Student: Which surface of the target does the binder cover?

Tutor: The target is a CinA C-terminal domain-containing protein from Ligilactobacillus, and the modelled site spans a beta strand and the helices and loops around it. Every structure and effect here comes from computation, not measurement.

Student: The target sequence is: MGSDMHQTDQSRLIQTVMEKLTAQNQTIAFATDFLTNFATDLIDREASFAGLFVAPTDDAKNAMFDIPYQILNANGSHSEETTIWMARQAKAVLRTNYAIATTRNSEQYTIWIAIVDQKGHERSCSIPFYRTQNVEDKVFNKAFELVQQSFEK

The starting 65-residue minibinder is: SAEEMRELARKFLERAWAELRAAEDKSPVIPKIREEPAPAGDRNLIIELYRKGKLLQIAIFFLPA

The predicted pose of the binder on its target:
Amino acid sequence: MGSDMHQTDQSRLIQTVMEKLTAQNQTIAFATDFLTNFATDLIDREASFAGLFVAPTDDAKNAMFDIPYQILNANGSHSEETTIWMARQAKAVLRTNYAIATTRNSEQYTIWIAIVDQKGHERSCSIPFYRTQNVEDKVFNKAFELVQQSFEK
Amino acid sequence: SAEEMRELARKFLERAWAELRAAEDKSPVIPKIREEPAPAGDRNLIIELYRKGKLLQIAIFFLPA
């Protein structure tokens, strides 16, 4: 039997990753432009949590993460590049070992996820969503899968 | 450190306030600021900014003991 990550239990994946970070004395930061309830899932978690930023607008993204307006205008506020910038800056601002960032592009029905690991390597992916779908669990699962995969390197 | 994280939170509030005052909507921005317990005696500092009852921004800063 291989590793048995339960697809229906995102709290197990999140807890496993956060516990490993805590055991390694490492920290992680989070940034998002749409997940306003993300904080409630993180309040009862491990000491590896360093902070969370919710920046729904370009002005918030510029103010919180120093993302140049040229980047926001050229790539879009909900793009892969913007999401990577958010992860990069969340890690820098909170001085963490890891960061996760997410954005939602409602025009293209796409959620971008980016991570920055302890070596500074940036990884990203996208997942589709449908109108009115609650995507929170799907986003958390994918984001923490990326972080878990970064442990192999 | 908690002191460094409180300084980051202060800078966040100052900058967010300035950016929101430049916005088209002139209605007041209402801050809700609280601290909540975290594991091992640590705390979380939570800053929420609202306008007309609508959440504009959240920032959570971890404050180690």
């Amino acid at each position: 039997m291989g590793s048995d990550m339960h697809q229906t239990d995102q709290s197990r994946l999140i807890q496993t990753v956060m516990e490993k970070l805590t055991a390694q004395n490492q920290t992680i930061a989070f940034a998002t432009d749409f997940l306003t309830n993300f904080a409630t899932d993180l309040i009862d978690r491990e000491a590896s949590f360093a902070g969370l930023f919710v920046a729904p607008t370009d002005d918030a993204k510029n103010a919180m993460f120093d993302i140049p307006y040229q980047i926001l205008n050229a790539n879009g506020s909900h793009s892969e590049e913007t999401t990577i910038w958010m992860a990069r800056q969340a890690k820098a601002v909170l001085r963490t070992n890891y960061a996760i960032a997410t954005t939602r592009n409602s025009e293209q029905y796409t959620i971008w996820i980016a991570i920055v690991d302890q070596k500074g390597h940036e990884r990203s992916c996208s997942i589709p969503f449908y109108r009115t779908q609650n995507v929170e669990d799907k986003v958390f699962n994918k984001a923490f899968e990326l972080v878990q995969q970064s442990f192999e390197k | 450190s908690a002191e460094e994280m409180r300084e980051l939170a202060r800078k966040f509030l100052e900058r967010a306030w300035a950016e929101l005052r430049a916005a088209e909507d002139k209605s007041p921005v209402i801050p809700k600021i609280r601290e909540e317990p975290a594991p091992a005696g640590d705390r979380n500092l939570i800053i929420e900014l609202y306008r007309k009852g609508k959440l504009l921004q959240i920032a959570i800063f971890f404050l180690p003991a």

The first trial is L to R at position 8, in the binder's first helix. Would it hold the target more firmly?

Tutor: The start has no reliable pose, so L8's partners are unknown. The prediction is no, less firmly. The variant cannot be placed reliably either, so contacts offer no explanation.

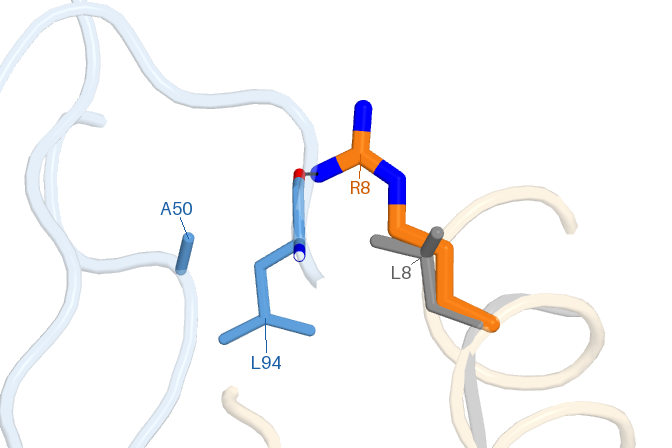
L to R at position 8 near target A50 and L94, with the old binder overlaid on the new pose, the old side chain gray, the new one orange and target residues blue. Dashes in these pictures mark polar contacts in a single prediction; the text counts only contacts that most of the models share.

Student: What follows from F to D at position 61, in the binder's third strand?

Tutor: Reduced predicted binding. The pose is uncertain with either residue, and the start stays.

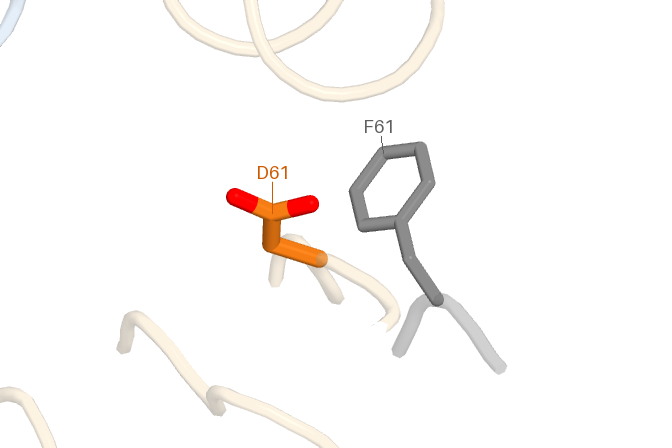
F to D at position 61, with the old binder overlaid on the new pose.

Student: Does L to Q at position 55, on that strand, make a stronger or weaker candidate?

Tutor: Weaker, the prediction suggests, again with no trustworthy pose to explain why.

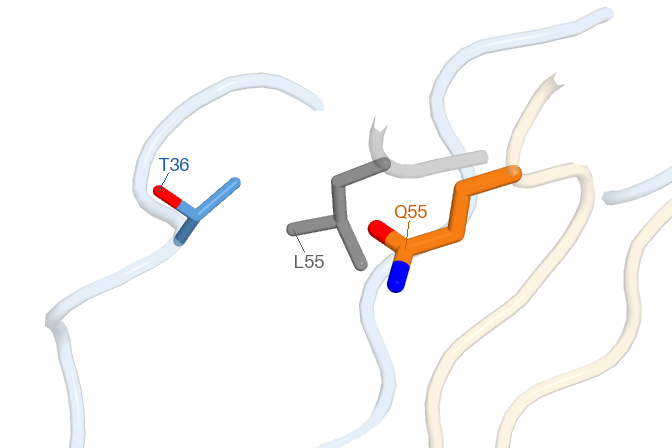
L to Q at position 55, with target T36.

Student: True or false: F to R at position 62, on the same strand, boosts affinity.

Tutor: F62 has no dependable contacts to compare. True, predicted affinity rises greatly. R62 hydrogen-bonds to the backbone of target I43 and E46, rests against F49 and A50, and pairs its backbone with A50. Arginine probably anchors the strand by donating hydrogen bonds that phenylalanine's ring cannot. This becomes the best design so far.

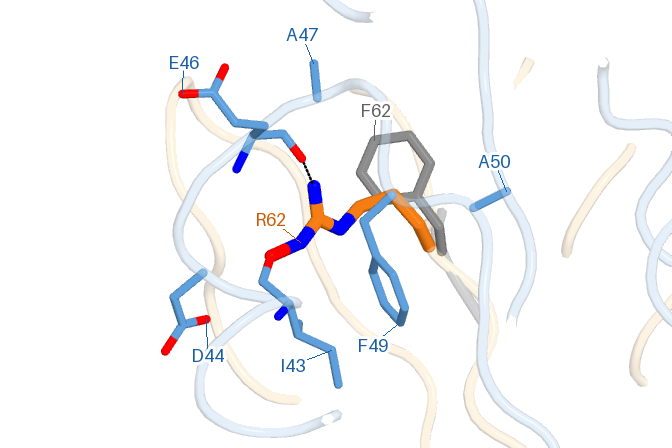
F to R at position 62, with target I43, D44, E46, F49 and A50.

Student: Binder I58 touches target V54 and shares a backbone hydrogen bond with it. True or false: I to V at position 58 strengthens binding.

Tutor: False; computed binding is essentially unchanged. Valine keeps both interactions, so the extra carbon seems to matter little. I58 stays.

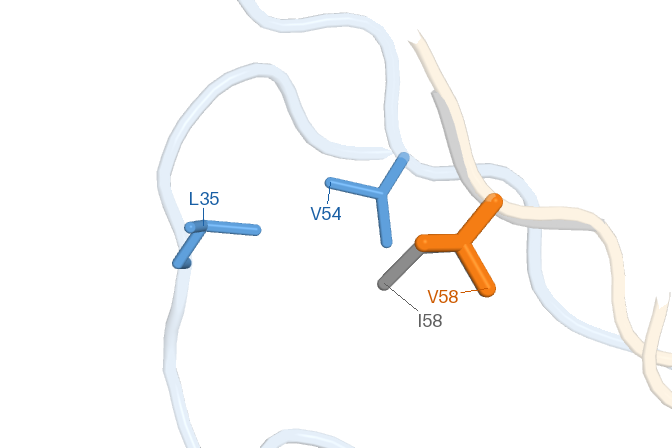
I to V at position 58, with target L35 and V54.

Student: In the binder's first helix, L20 lies against target D59 and A63. Would L to H at position 20 give a firmer hold?

Tutor: Yes, a firmer one is predicted, and the mutation is kept. Histidine touches the same two residues, but its polar ring may suit the acidic D59 better than a hydrocarbon does.

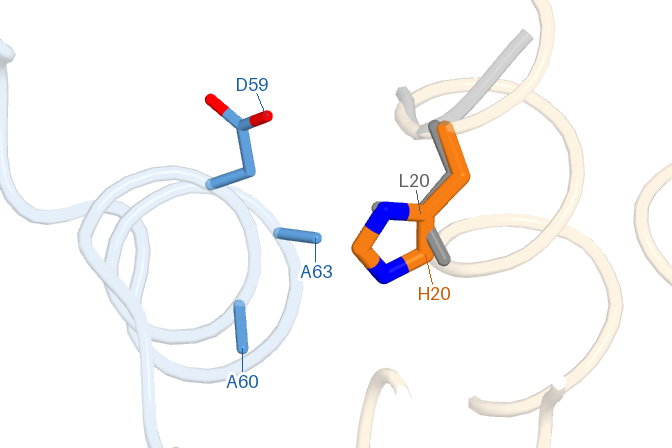
L to H at position 20, with target D59, A60 and A63.

Student: With histidine now against that pair, what does H to I at position 20 do?

Tutor: It reduces modelled binding. Isoleucine makes no lasting contact, and binder F12 loses target V93, although binder L8 and R15 gain target L94 and D66. A nonpolar side chain branching near the backbone may fit poorly here. H20 stays.

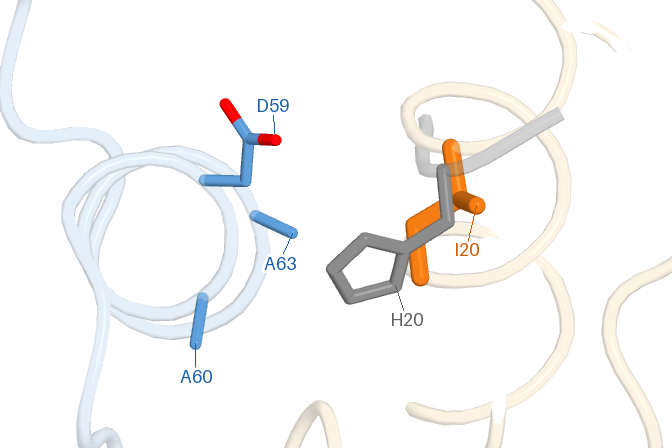
H to I at position 20, with target D59, A60 and A63.

Student: Next door, binder E19 touches target A63. Is E to V at position 19 stronger or weaker?

Tutor: Neither; it is predicted to be equivalent. Valine still meets A63, suggesting that this contact needs no charge. Binder H20 loses A63, and binder L8 shifts from target R95 to L94. E19 stays.

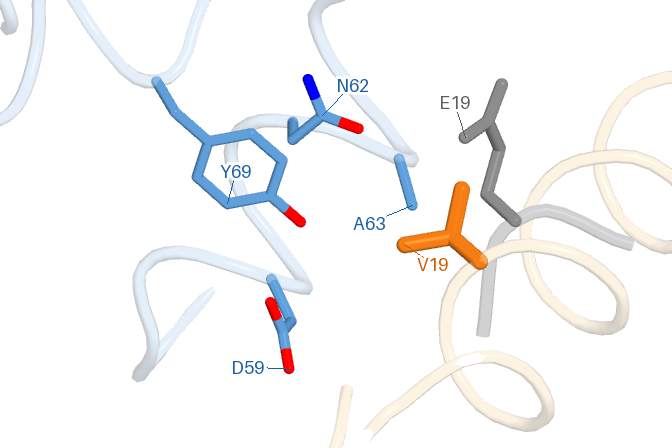
E to V at position 19, with target D59, N62, A63 and Y69.

Student: In the best design so far, L8 leans on target R95. True or false: L to R at position 8 boosts affinity in this setting.

Tutor: False; expected affinity stays level. Arginine still touches R95, bringing two positive charges together, while binder M5 gains target L94. These effects may cancel, and the mutation is not kept.

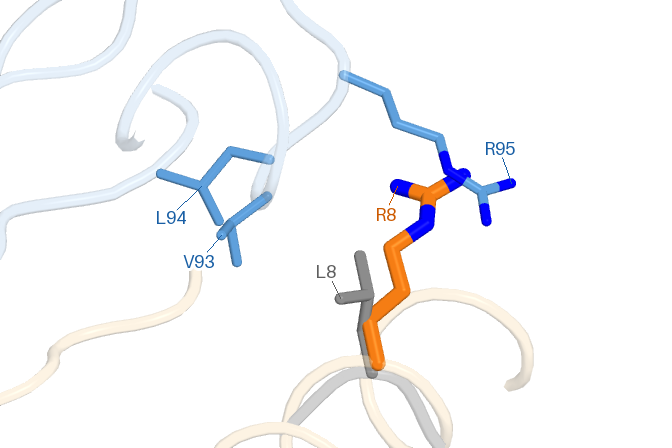
L to R at position 8, with target V93, L94 and R95.

Student: True or false: changing that same leucine, L to M at position 8, strengthens binding.

Tutor: False; predicted binding is about the same. Methionine reaches target L94 as well as R95, but binder R15 loses a salt bridge to target D66, perhaps offsetting the gain. L8 stays.

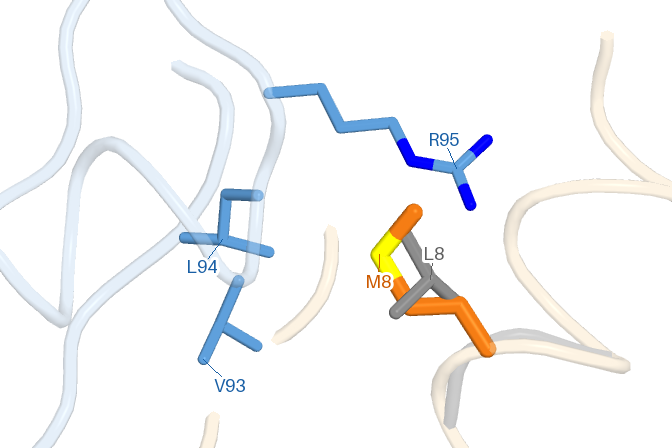
L to M at position 8, with target V93, L94 and R95.

Student: M5, early in that helix, only grazes target A50 and L94. Would M to S at position 5 tighten the hold?

Tutor: No, the modelled hold is weaker. Serine has no steady partner on the target, so even methionine's light hydrophobic contact may be useful. M5 stays.

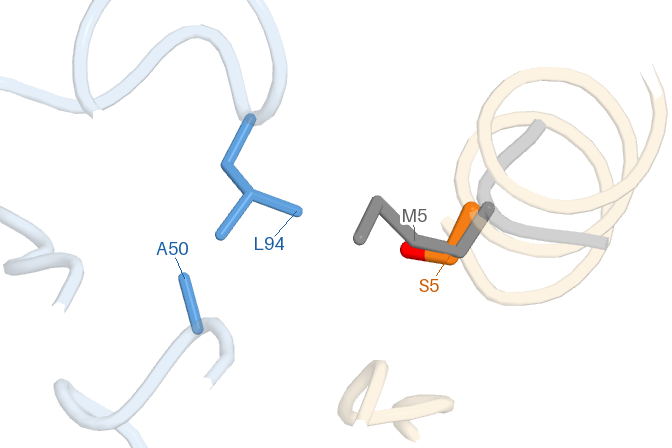
M to S at position 5, with target A50 and L94.

Student: On the binder's third strand, Q57 sits against target M64. What is the consequence of Q to L at position 57?

Tutor: Predicted binding falls. Leucine keeps M64, but binder F12 loses target V93 and binder H20 loses target A63. Glutamine may help the helix sit properly, and it stays.

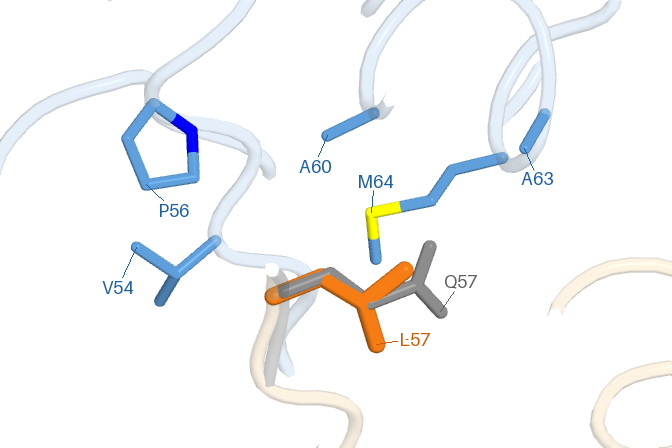
Q to L at position 57, with target V54, P56, A60, A63 and M64.

Student: Binder L56 brushes target P56, T57 and A60. Is L to F at position 56 a stronger or weaker candidate?

Tutor: Far weaker, by the prediction. Phenylalanine only skims target V54 and P56. Binder F12 loses target F53 and V93, and binder H20 loses target D59. Binder L8 gains target L94 and binder R15 bonds to the backbone of target N62, but binder K11 nears the like-charged target R95. The bulky ring may shift the whole binder. L56 stays.

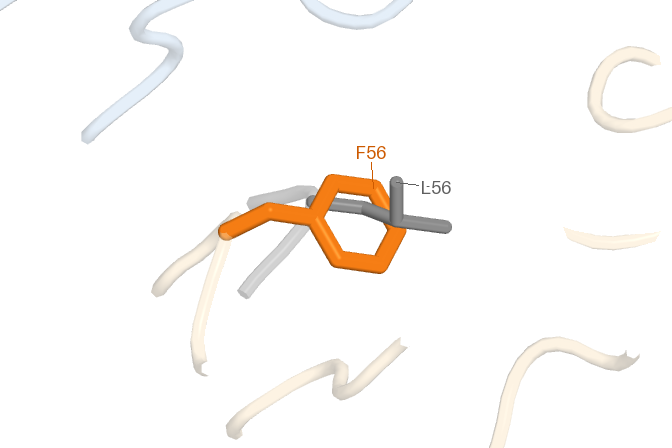
L to F at position 56 of the binder.

Student: Along that strand, A59 rests on target F53. True or false: A to I at position 59 boosts affinity.

Tutor: False; computed affinity goes down. Isoleucine touches target F53 and M64, yet binder L8, H20 and F61 lose target R95, A63 and F53, respectively. The added bulk probably wedges the surfaces apart, so A59 stays.

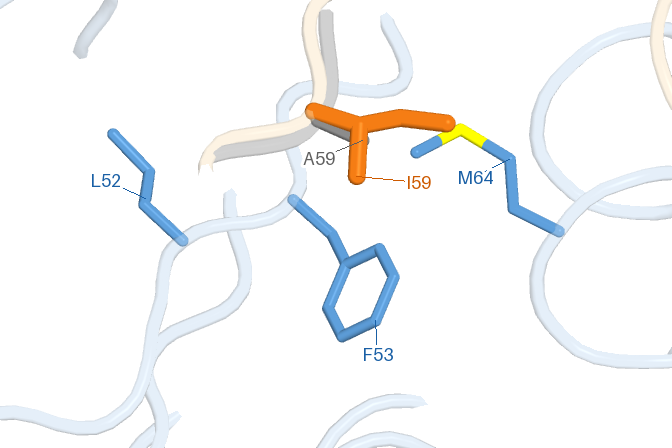
A to I at position 59, with target L52, F53 and M64.

Student: In the binder's first helix, A16 hardly reaches target A63. True or false: A to S at position 16 strengthens binding.

Tutor: True, predicted binding improves, and the mutation is carried forward. Serine makes fuller contact with A63. No hydrogen bond to the target appears, so it may simply fill a small gap.

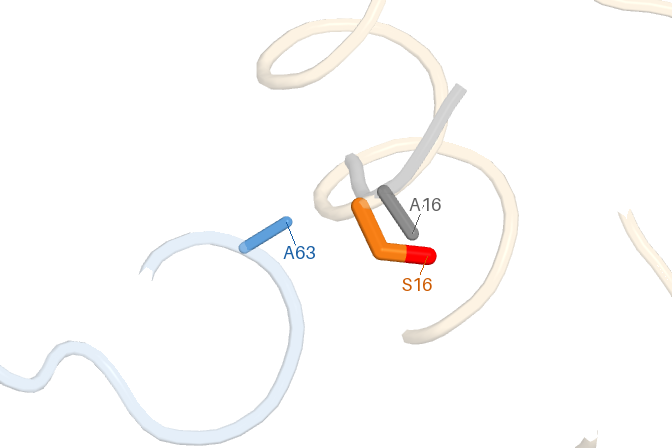
A to S at position 16, with target A63.

Student: Binder R62 now hydrogen-bonds to the backbone of target D44 and E46, forms a salt bridge with D44, and still meets F49 and A50. Would R to F at position 62 hold more firmly?

Tutor: No, less firmly in the model. Phenylalanine touches target A47, F49 and A50 and keeps the backbone pairing with A50, but the side-chain hydrogen bonds and salt bridge vanish. That points to arginine's charged tip as its advantage. R62 stays.

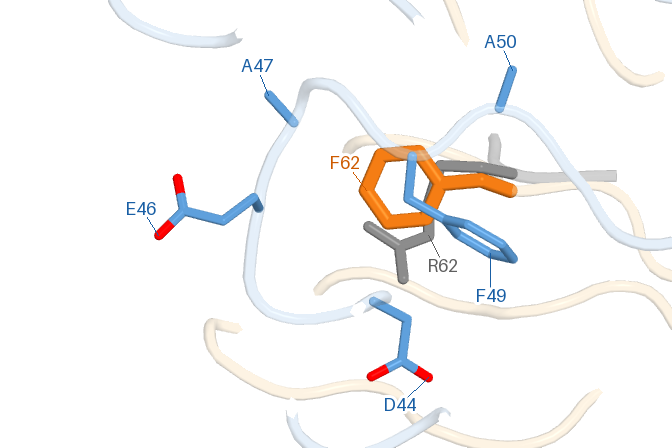
R to F at position 62, with target D44, E46, A47, F49 and A50.

Student: Which design is best overall?

Tutor: The one combining F to R at position 62, L to H at position 20 and A to S at position 16. It has a confidently modelled interface and is predicted to bind far better than the start. Its sequence is: SAEEMRELARKFLERSWAEHRAAEDKSPVIPKIREEPAPAGDRNLIIELYRKGKLLQIAIFRLPA

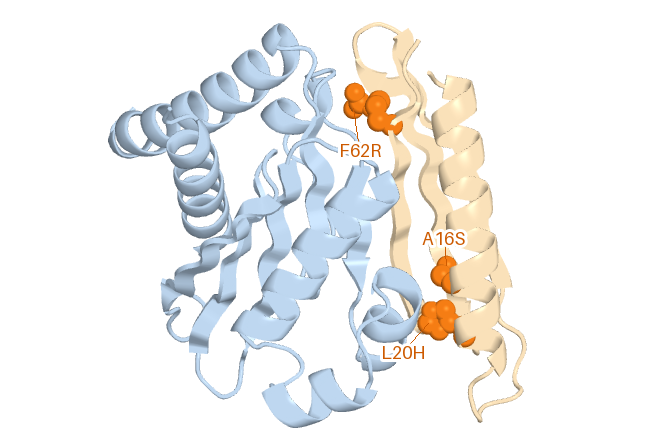
The final complex, with the target pale blue, the binder pale orange and side chains that differ from the start as orange spheres.

Student: So what does this target want from a binder?

Tutor: The predictions favor a strand that pairs with the target's backbone, through binder I58, I60 and R62 opposite target V54, L52 and A50. Valine serves equally at 58, while arginine at 62 brings the largest gain, apparently through polar bonds around target D44 and E46. Binder F12, A59 and F61 form a hydrophobic cover over target F53, with binder Q57 against target M64.

On the helix, they favor serine at 16 and histidine at 20 beside target A63, while 8 and 19 tolerate the replacements tried once R62 and H20 are present. They argue against extra bulk at 56 or 59, leucine at 57, isoleucine at 20 and serine at 5. A larger or greasier side chain can keep its own contact while costing several elsewhere.